# Mutating a nanobody against a RidA family protein

The target is a RidA family protein from Alteromonadaceae.

Target sequence: MATDIIYTIKAPSPGGHYVQALKHEGLLYISGQLSFPPEGPTSLNDNFTEQAAQAFENVGAVLNEAGLDFSHILQLRAYIVGIENWPAFDQVCAQYLQEYKPARAVVPVPTLHYGCMVELEAVARVISTK

Starting nanobody, numbered sequentially along its chain: QVQLQESGGGLVQAGGSLRLSCAASGNISRYFMVGWYRQAPGKEREFVAGIFRRGLINYADSVKGRFTISRDNAKNTVYLQMNSLKPEDTAVYYCAVQPLGKGPSSEPEWYWGQGTQVTVSS

A model of the two together, with the target as the first chain:
Amino acid sequence: MATDIIYTIKAPSPGGHYVQALKHEGLLYISGQLSFPPEGPTSLNDNFTEQAAQAFENVGAVLNEAGLDFSHILQLRAYIVGIENWPAFDQVCAQYLQEYKPARAVVPVPTLHYGCMVELEAVARVISTK
Amino acid sequence: QVQLQESGGGLVQAGGSLRLSCAASGNISRYFMVGWYRQAPGKEREFVAGIFRRGLINYADSVKGRFTISRDNAKNTVYLQMNSLKPEDTAVYYCAVQPLGKGPSSEPEWYWGQGTQVTVSS
């Protein structure tokens, strides 16, 4: 049970009643990662593209702690402030995922916690052994 | 404008090892990603491994567990340690750096090295 919970100091610590990620039955469920760095929300960049990159870095850190990377993402859900930022989000997504294309939704929202403009949640497959 | 020079390619038997180096003319620690791509004859260039600005590392599935990317910021150099080489790894290997993109209407700018040939014989 404890080995099913993922935690890394390379991603923001949970600020509420949740874990960074949870393994269950061959899947990794990654909680929503906001767009501030592990140092905390006072370090939030005010540029959308930089925030999108930081949100992906946070997801990547959680994936790496579980022995995975972006190629293992099956489903990516993105919440962005301002639909006009969809094209910039899509480009940052492509830069991190490269050739790997997950199932994806990008949903505009009115606000995110701490004034963030990006939040990502994901489901990834856990590496199976034979 | 950064210039990149690869070295360390060559001919090696299957199962062997090579270490590629990429010397940069300027500070590579500021780029969004530094890494390695490869292109076999008649195929598209493909991602091999990359180091993102904050140290996150990513590998292509085909090289995981066999290749290790690293960098030495003091020397402005990126390395690719290639172990357990297979004939399928035969390609020209390119060092690349990429700034953070500006939107979907523009492809991210890439700065490429000249490439170094890696040939793996069976």

Every structure and binding effect described here is predicted by computation, not measured.

## Ser106Asn

What does Ser106Asn do in the nanobody's CDR3 loop?

The prediction is essentially unchanged, and the starting design remains the running best. Serine and asparagine both make a backbone hydrogen bond with target Gln91, a contact that probably depends little on the side chain.

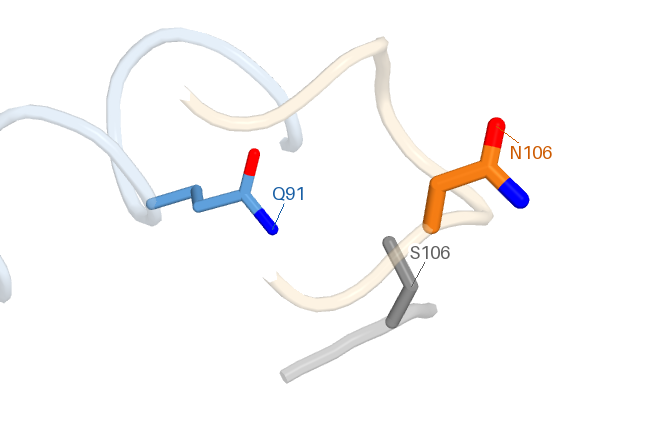
Ser106Asn beside target Gln91, with the old side chain gray, the new one orange and target residues blue. Only one of the repeated predictions is pictured each time, with dashes for its possible hydrogen bonds; a bond that most other predictions lack is treated as absent in the text.

## Arg53Asn + Leu56Ile + Pro99Tyr

How does Arg53Asn + Leu56Ile + Pro99Tyr fare, spanning CDR2 and CDR3?

It comes out behind in the prediction and is dropped. Beforehand, Arg53 forms a salt bridge with target Glu50, Leu56 rests against target Glu57, Gly60 and Phe70, and Pro99 makes a backbone hydrogen bond with target Gln95. The candidate cannot be placed reliably on the target. Losing the positive charge may contribute, but the mutations cannot be judged separately.

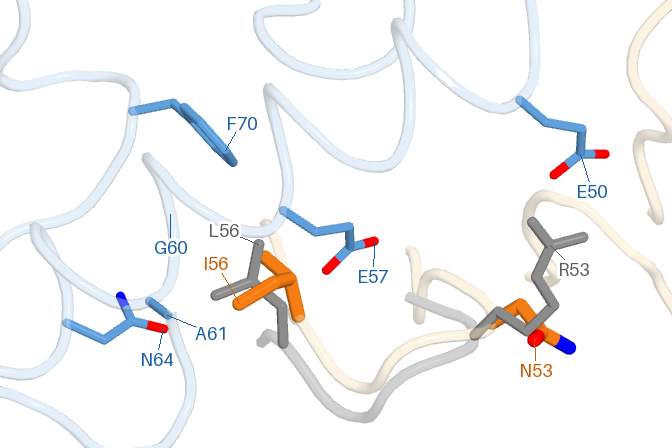
Leu56Ile and Arg53Asn, with target residues including Glu50, Glu57, Gly60 and Phe70.

## Arg53Lys

What about Arg53Lys alone in CDR2?

It comes out level in the prediction and is not kept. Lysine preserves the salt bridge with target Glu50, suggesting that either positive side chain serves here.

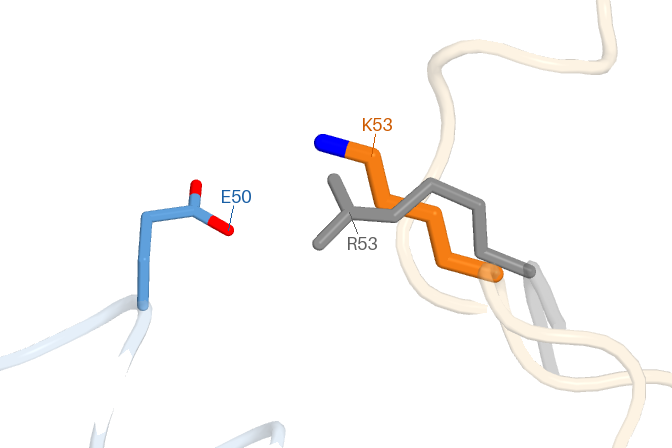
Arg53Lys beside target Glu50.

## Phe32Met

What follows when Phe32Met replaces a ring in CDR1 with a flexible chain?

The modelled interface improves, making this the running best. Methionine lies against target Gln95 and Tyr96, as phenylalanine does. Elsewhere, binder Phe52 now reaches target Phe70 and binder Leu100 reaches target Val92, so the more pliable side chain may let the neighbouring loops settle closer.

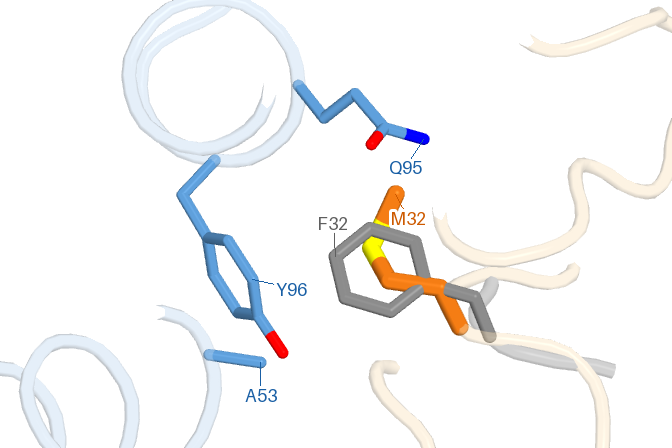
Phe32Met with target Ala53, Gln95 and Tyr96.

## Gly103Met

Does adding a side chain to CDR3 through Gly103Met matter?

It is expected to make little difference and is not kept. Glycine only grazes target Thr49 and Gln91, whereas methionine leans on target Gln95. However, binder Gln98 stops packing against that same residue, and binder Phe52 and Pro104 also lose contacts, so gains and losses may cancel.

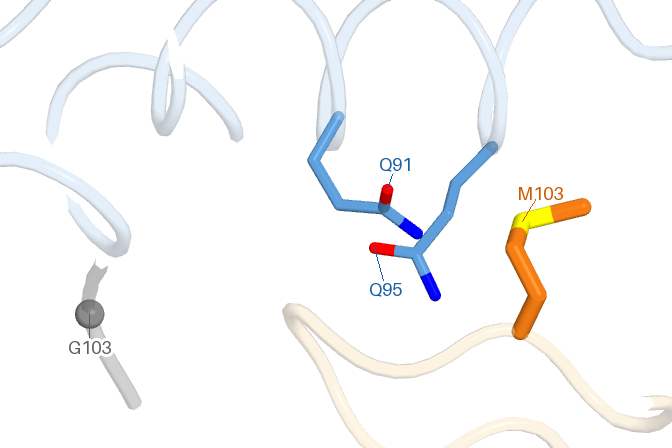
Gly103Met with target Gln91 and Gln95, the old binder overlaid on the new pose.

## Met32Phe + Met33Gly + Glu107Lys

Where does Met32Phe + Met33Gly + Glu107Lys, in CDR1 and CDR3, leave the design?

It is expected to be a much weaker binder and is discarded. In the running best, Met32 contacts target Gln95 and Tyr96, while Met33 and Glu107 merely brush target Gln98 and Gln91, respectively. No dependable pose emerges afterward. Since the starting design docks with Phe32, the other mutations probably contribute, perhaps because glycine loosens CDR1.

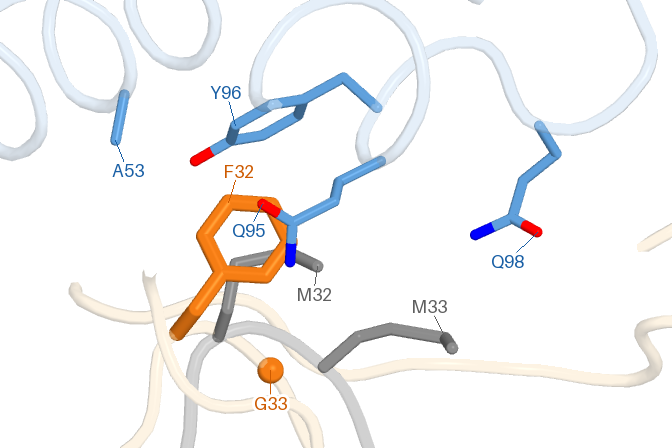
Met32Phe and Met33Gly with target Ala53, Gln95, Tyr96 and Gln98.

## Leu100Arg

What happens when Leu100Arg puts a positive charge in CDR3?

The candidate comes out ahead in the prediction and becomes the running best, with Met32 retained. Leucine sits against target Thr49, Glu50, Ala53 and Val92; arginine instead forms a salt bridge with Glu50, plausibly a better match for that acidic spot.

The pose also shifts. Binder Arg54 trades its salt bridge with target Glu39 for one with Glu50, and binder Phe52 and Arg53 gain contacts with target Glu57, while some framework contacts disappear. The benefit may therefore reflect the whole rearrangement.

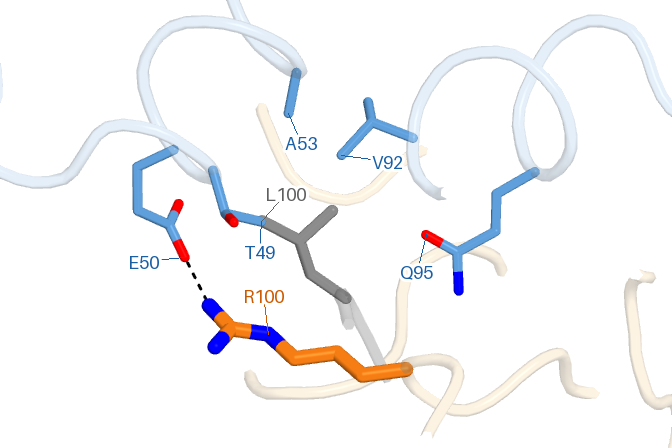
Leu100Arg with target Thr49, Glu50, Ala53, Val92 and Gln95.

## Phe52Leu

How does the design respond to Phe52Leu in CDR2?

The modelled interface deteriorates sharply, so Phe52 stays. Its ring lies against target Glu57, Phe70 and Tyr96, and with leucine the nanobody has no convincing placement. Hydrophobicity alone seems insufficient: a broad, flat ring may be needed to span these partly aromatic neighbours.

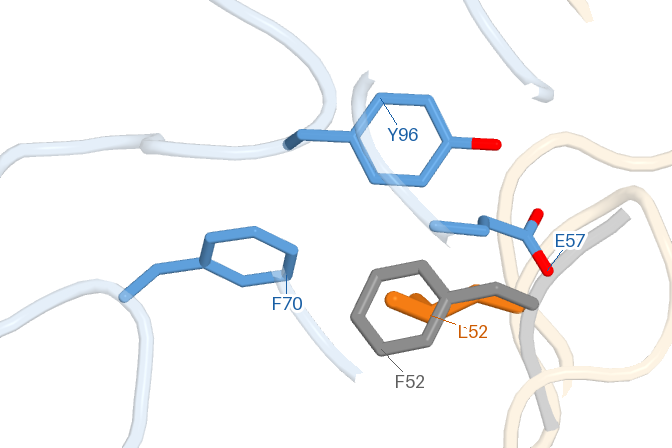
Phe52Leu overlaid on the earlier pose, with target Glu57, Phe70 and Tyr96.

## Arg54Phe + Gly101Ala + Ser106Glu

What comes of Arg54Phe + Gly101Ala + Ser106Glu, across CDR2 and CDR3?

This candidate is expected to be a stronger binder, and all three mutations enter the running best. Phe54 gives up arginine's salt bridge with target Glu50 and hydrogen bond with target Gln54. It keeps the packing against target Ala53, Gln54 and Glu57 and the backbone bond with Glu57, and spreads onto Asn45 and Glu50. A ring can cover the carbon portions of such polar side chains.

Position 101 loses its backbone hydrogen bond with target Gln91, while position 106, only loosely in contact before, gains one. The wider packing may explain the gain, but no single mutation can be credited.

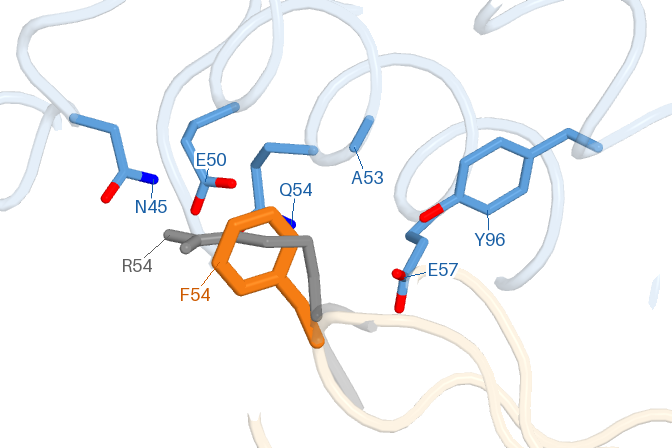
Arg54Phe with target Asn45, Glu50, Ala53, Gln54, Glu57 and Tyr96.

## Pro104His

Does Pro104His in CDR3 alter the picture?

The prediction hardly moves, and proline stays. Either residue makes a backbone hydrogen bond with target Gln91. Binder Lys102 and Ser105 gain contacts, possibly offset by losses that include the salt bridge from binder Arg100 to target Glu50.

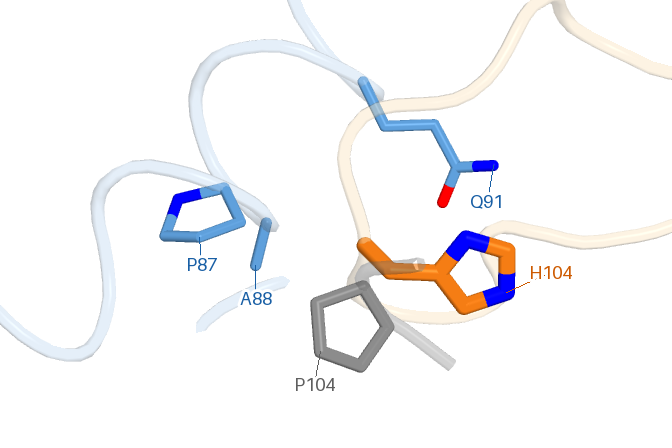
Pro104His with target Pro87, Ala88 and Gln91.

## Gly55Glu + Gln98Pro + Ala101Asp

What is the effect of Gly55Glu + Gln98Pro + Ala101Asp in CDR2 and CDR3?

The combination is expected to hurt badly and is dropped. The mutated residues' own contacts do not explain this: position 55 keeps its backbone bond with target Glu57, 98 still packs against target Gln95, and 101 still skims target Gln91. Binder Arg100 does lose its salt bridge with target Glu50. Added negative charge near an acidic surface, or a loop strained by proline, could be responsible.

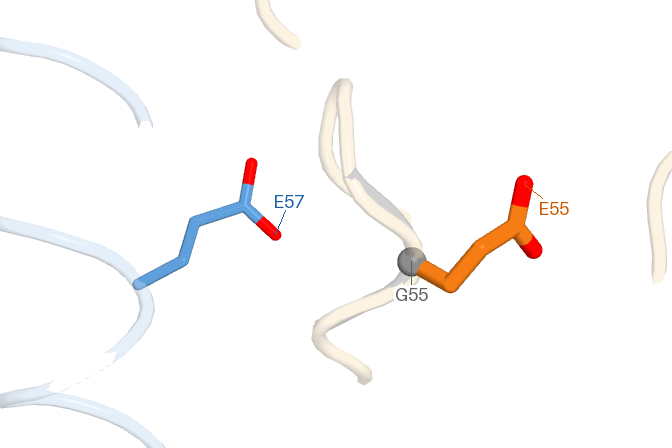
Gly55Glu beside target Glu57.

## Phe54Ile + Leu56Phe + Asn58Gly

How does Phe54Ile + Leu56Phe + Asn58Gly, all within CDR2, compare?

It comes out far behind in the prediction, with no trustworthy pose, and is set aside. It replaces the Phe54 ring, the Leu56 side chain fitted against target Glu57, Gly60, Ala61 and Phe70, and the Asn58 side chain that hydrogen bonds with target Asn64. Any of these changes could spoil the loop's fit along the target helix.

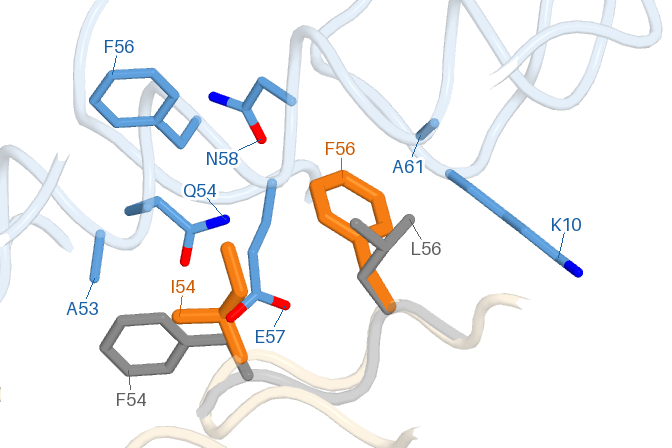
Phe54Ile and Leu56Phe overlaid on the earlier pose, with target residues including Ala53, Gln54, Glu57 and Ala61.

## Arg53Lys

What does Arg53Lys do now that its neighbour is Phe54?

The modelled interface holds steady, and arginine is retained. Lysine keeps the salt bridge with target Glu50 and the backbone bond with target Glu57, adding some packing against Glu50. Again, charge appears to matter more than the group carrying it.

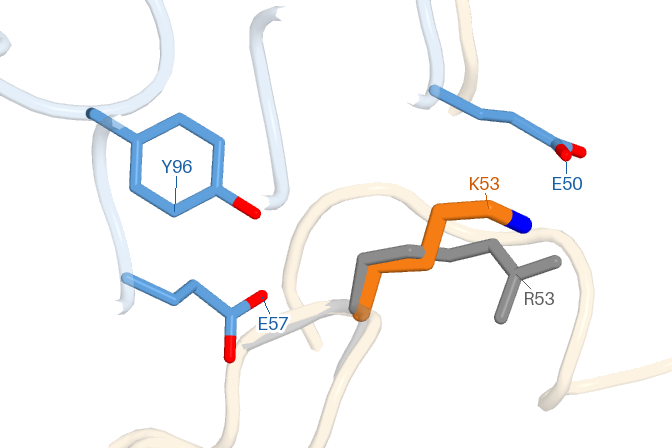
Arg53Lys with target Glu50, Glu57 and Tyr96.

## Ser105Thr

What does the extra methyl group of Ser105Thr do in CDR3?

It is expected neither to help nor to hurt, so serine stays. Both residues make only glancing contact with target Gln91, which probably leaves the methyl little to act on.

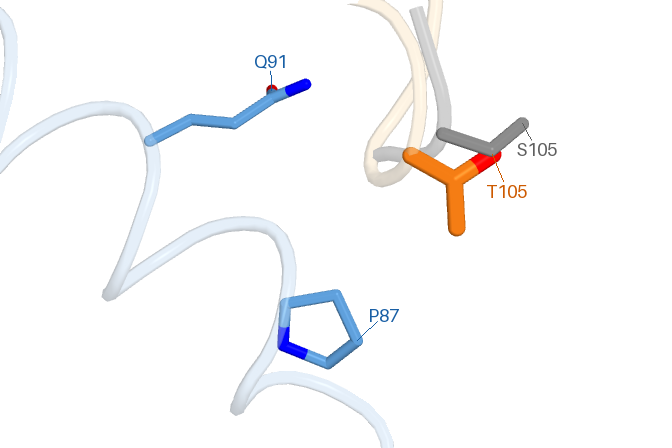
Ser105Thr with target Pro87 and Gln91.

## Phe54Asn

How does Phe54Asn, a polar replacement in CDR2, turn out?

The candidate is expected to be a far weaker binder and is rejected. Phenylalanine covers target Asn45, Glu50, Ala53, Gln54 and Glu57, whereas asparagine leaves the nanobody's position uncertain. Because arginine also supports a pose, the likely problem is too little reach and packing surface, rather than polarity alone.

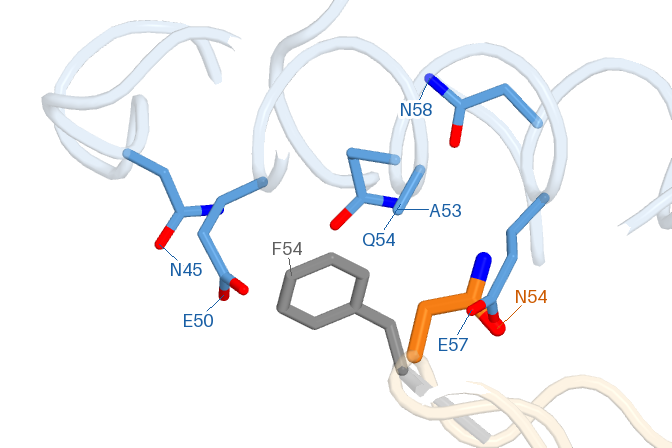
Phe54Asn overlaid on the earlier pose, with target residues including Asn45, Glu50, Ala53, Gln54 and Glu57.

## Phe52Met + Leu56Val + Ser105Gly

What results from Phe52Met + Leu56Val + Ser105Gly in CDR2 and CDR3?

The modelled interface deteriorates greatly, and the running best stands. Position 52 moves from target Glu57 and Tyr96 to target Gln98. Position 56 keeps target Phe70 but leaves Glu57, Gly60 and Ala61 for Asp69 and Tyr100, and position 105 loses its faint contact with target Gln91. CDR2 seems to slide off the helix, perhaps because the smaller side chains fill the space poorly, though the individual effects are unresolved.

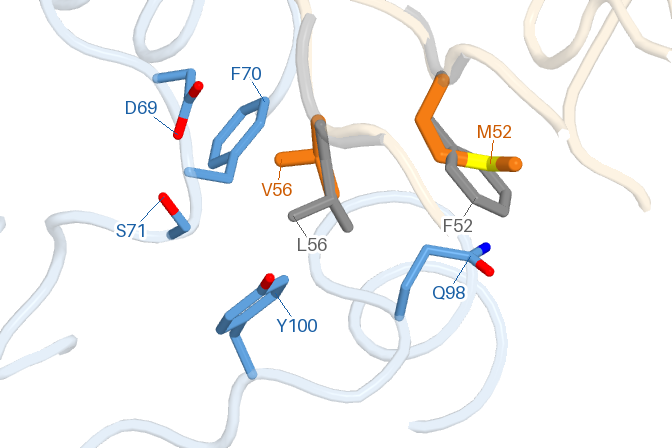
Leu56Val and Phe52Met with target Asp69, Phe70, Ser71, Gln98 and Tyr100, the old binder overlaid on the new pose.

## Phe32Met + Arg54Phe + Leu100Arg + Gly101Ala + Ser106Glu

The best design overall carries these five mutations. It comes out far ahead of the starting nanobody in the prediction, although confidence in its modelled interface is only moderate.

Final sequence: QVQLQESGGGLVQAGGSLRLSCAASGNISRYMMVGWYRQAPGKEREFVAGIFRFGLINYADSVKGRFTISRDNAKNTVYLQMNSLKPEDTAVYYCAVQPRAKGPSEEPEWYWGQGTQVTVSS

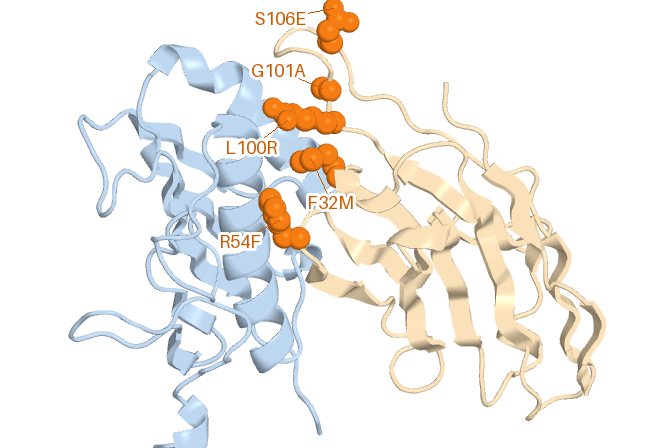
The final complex, with the target pale blue, the binder pale orange and side chains that differ from the start as orange spheres.

What does this target want from a binder?

The predictions favor a CDR2 that lies along the target helix running from Glu50 to Asn64, with an aromatic ring at binder position 52, a large side chain such as phenylalanine at 54, and probably leucine at 56, which is only ever changed alongside other residues. They also favor positive charge facing target Glu50, from arginine or lysine at 53 and arginine at 100, and methionine over phenylalanine at 32, beside target Val92 and Gln95.

CDR3 meets target Gln91 and Gln95 largely through backbone hydrogen bonds, and the single mutations at binder positions 103 to 106 make little predicted difference. The clearest changes to avoid are smaller side chains at 52 and 54. Less certainly, since the evidence comes from combined mutations, the predictions disfavor removing the charge at 53, placing glycine at 33 or 58, introducing proline at 98, or adding acidic residues at 55 and 101.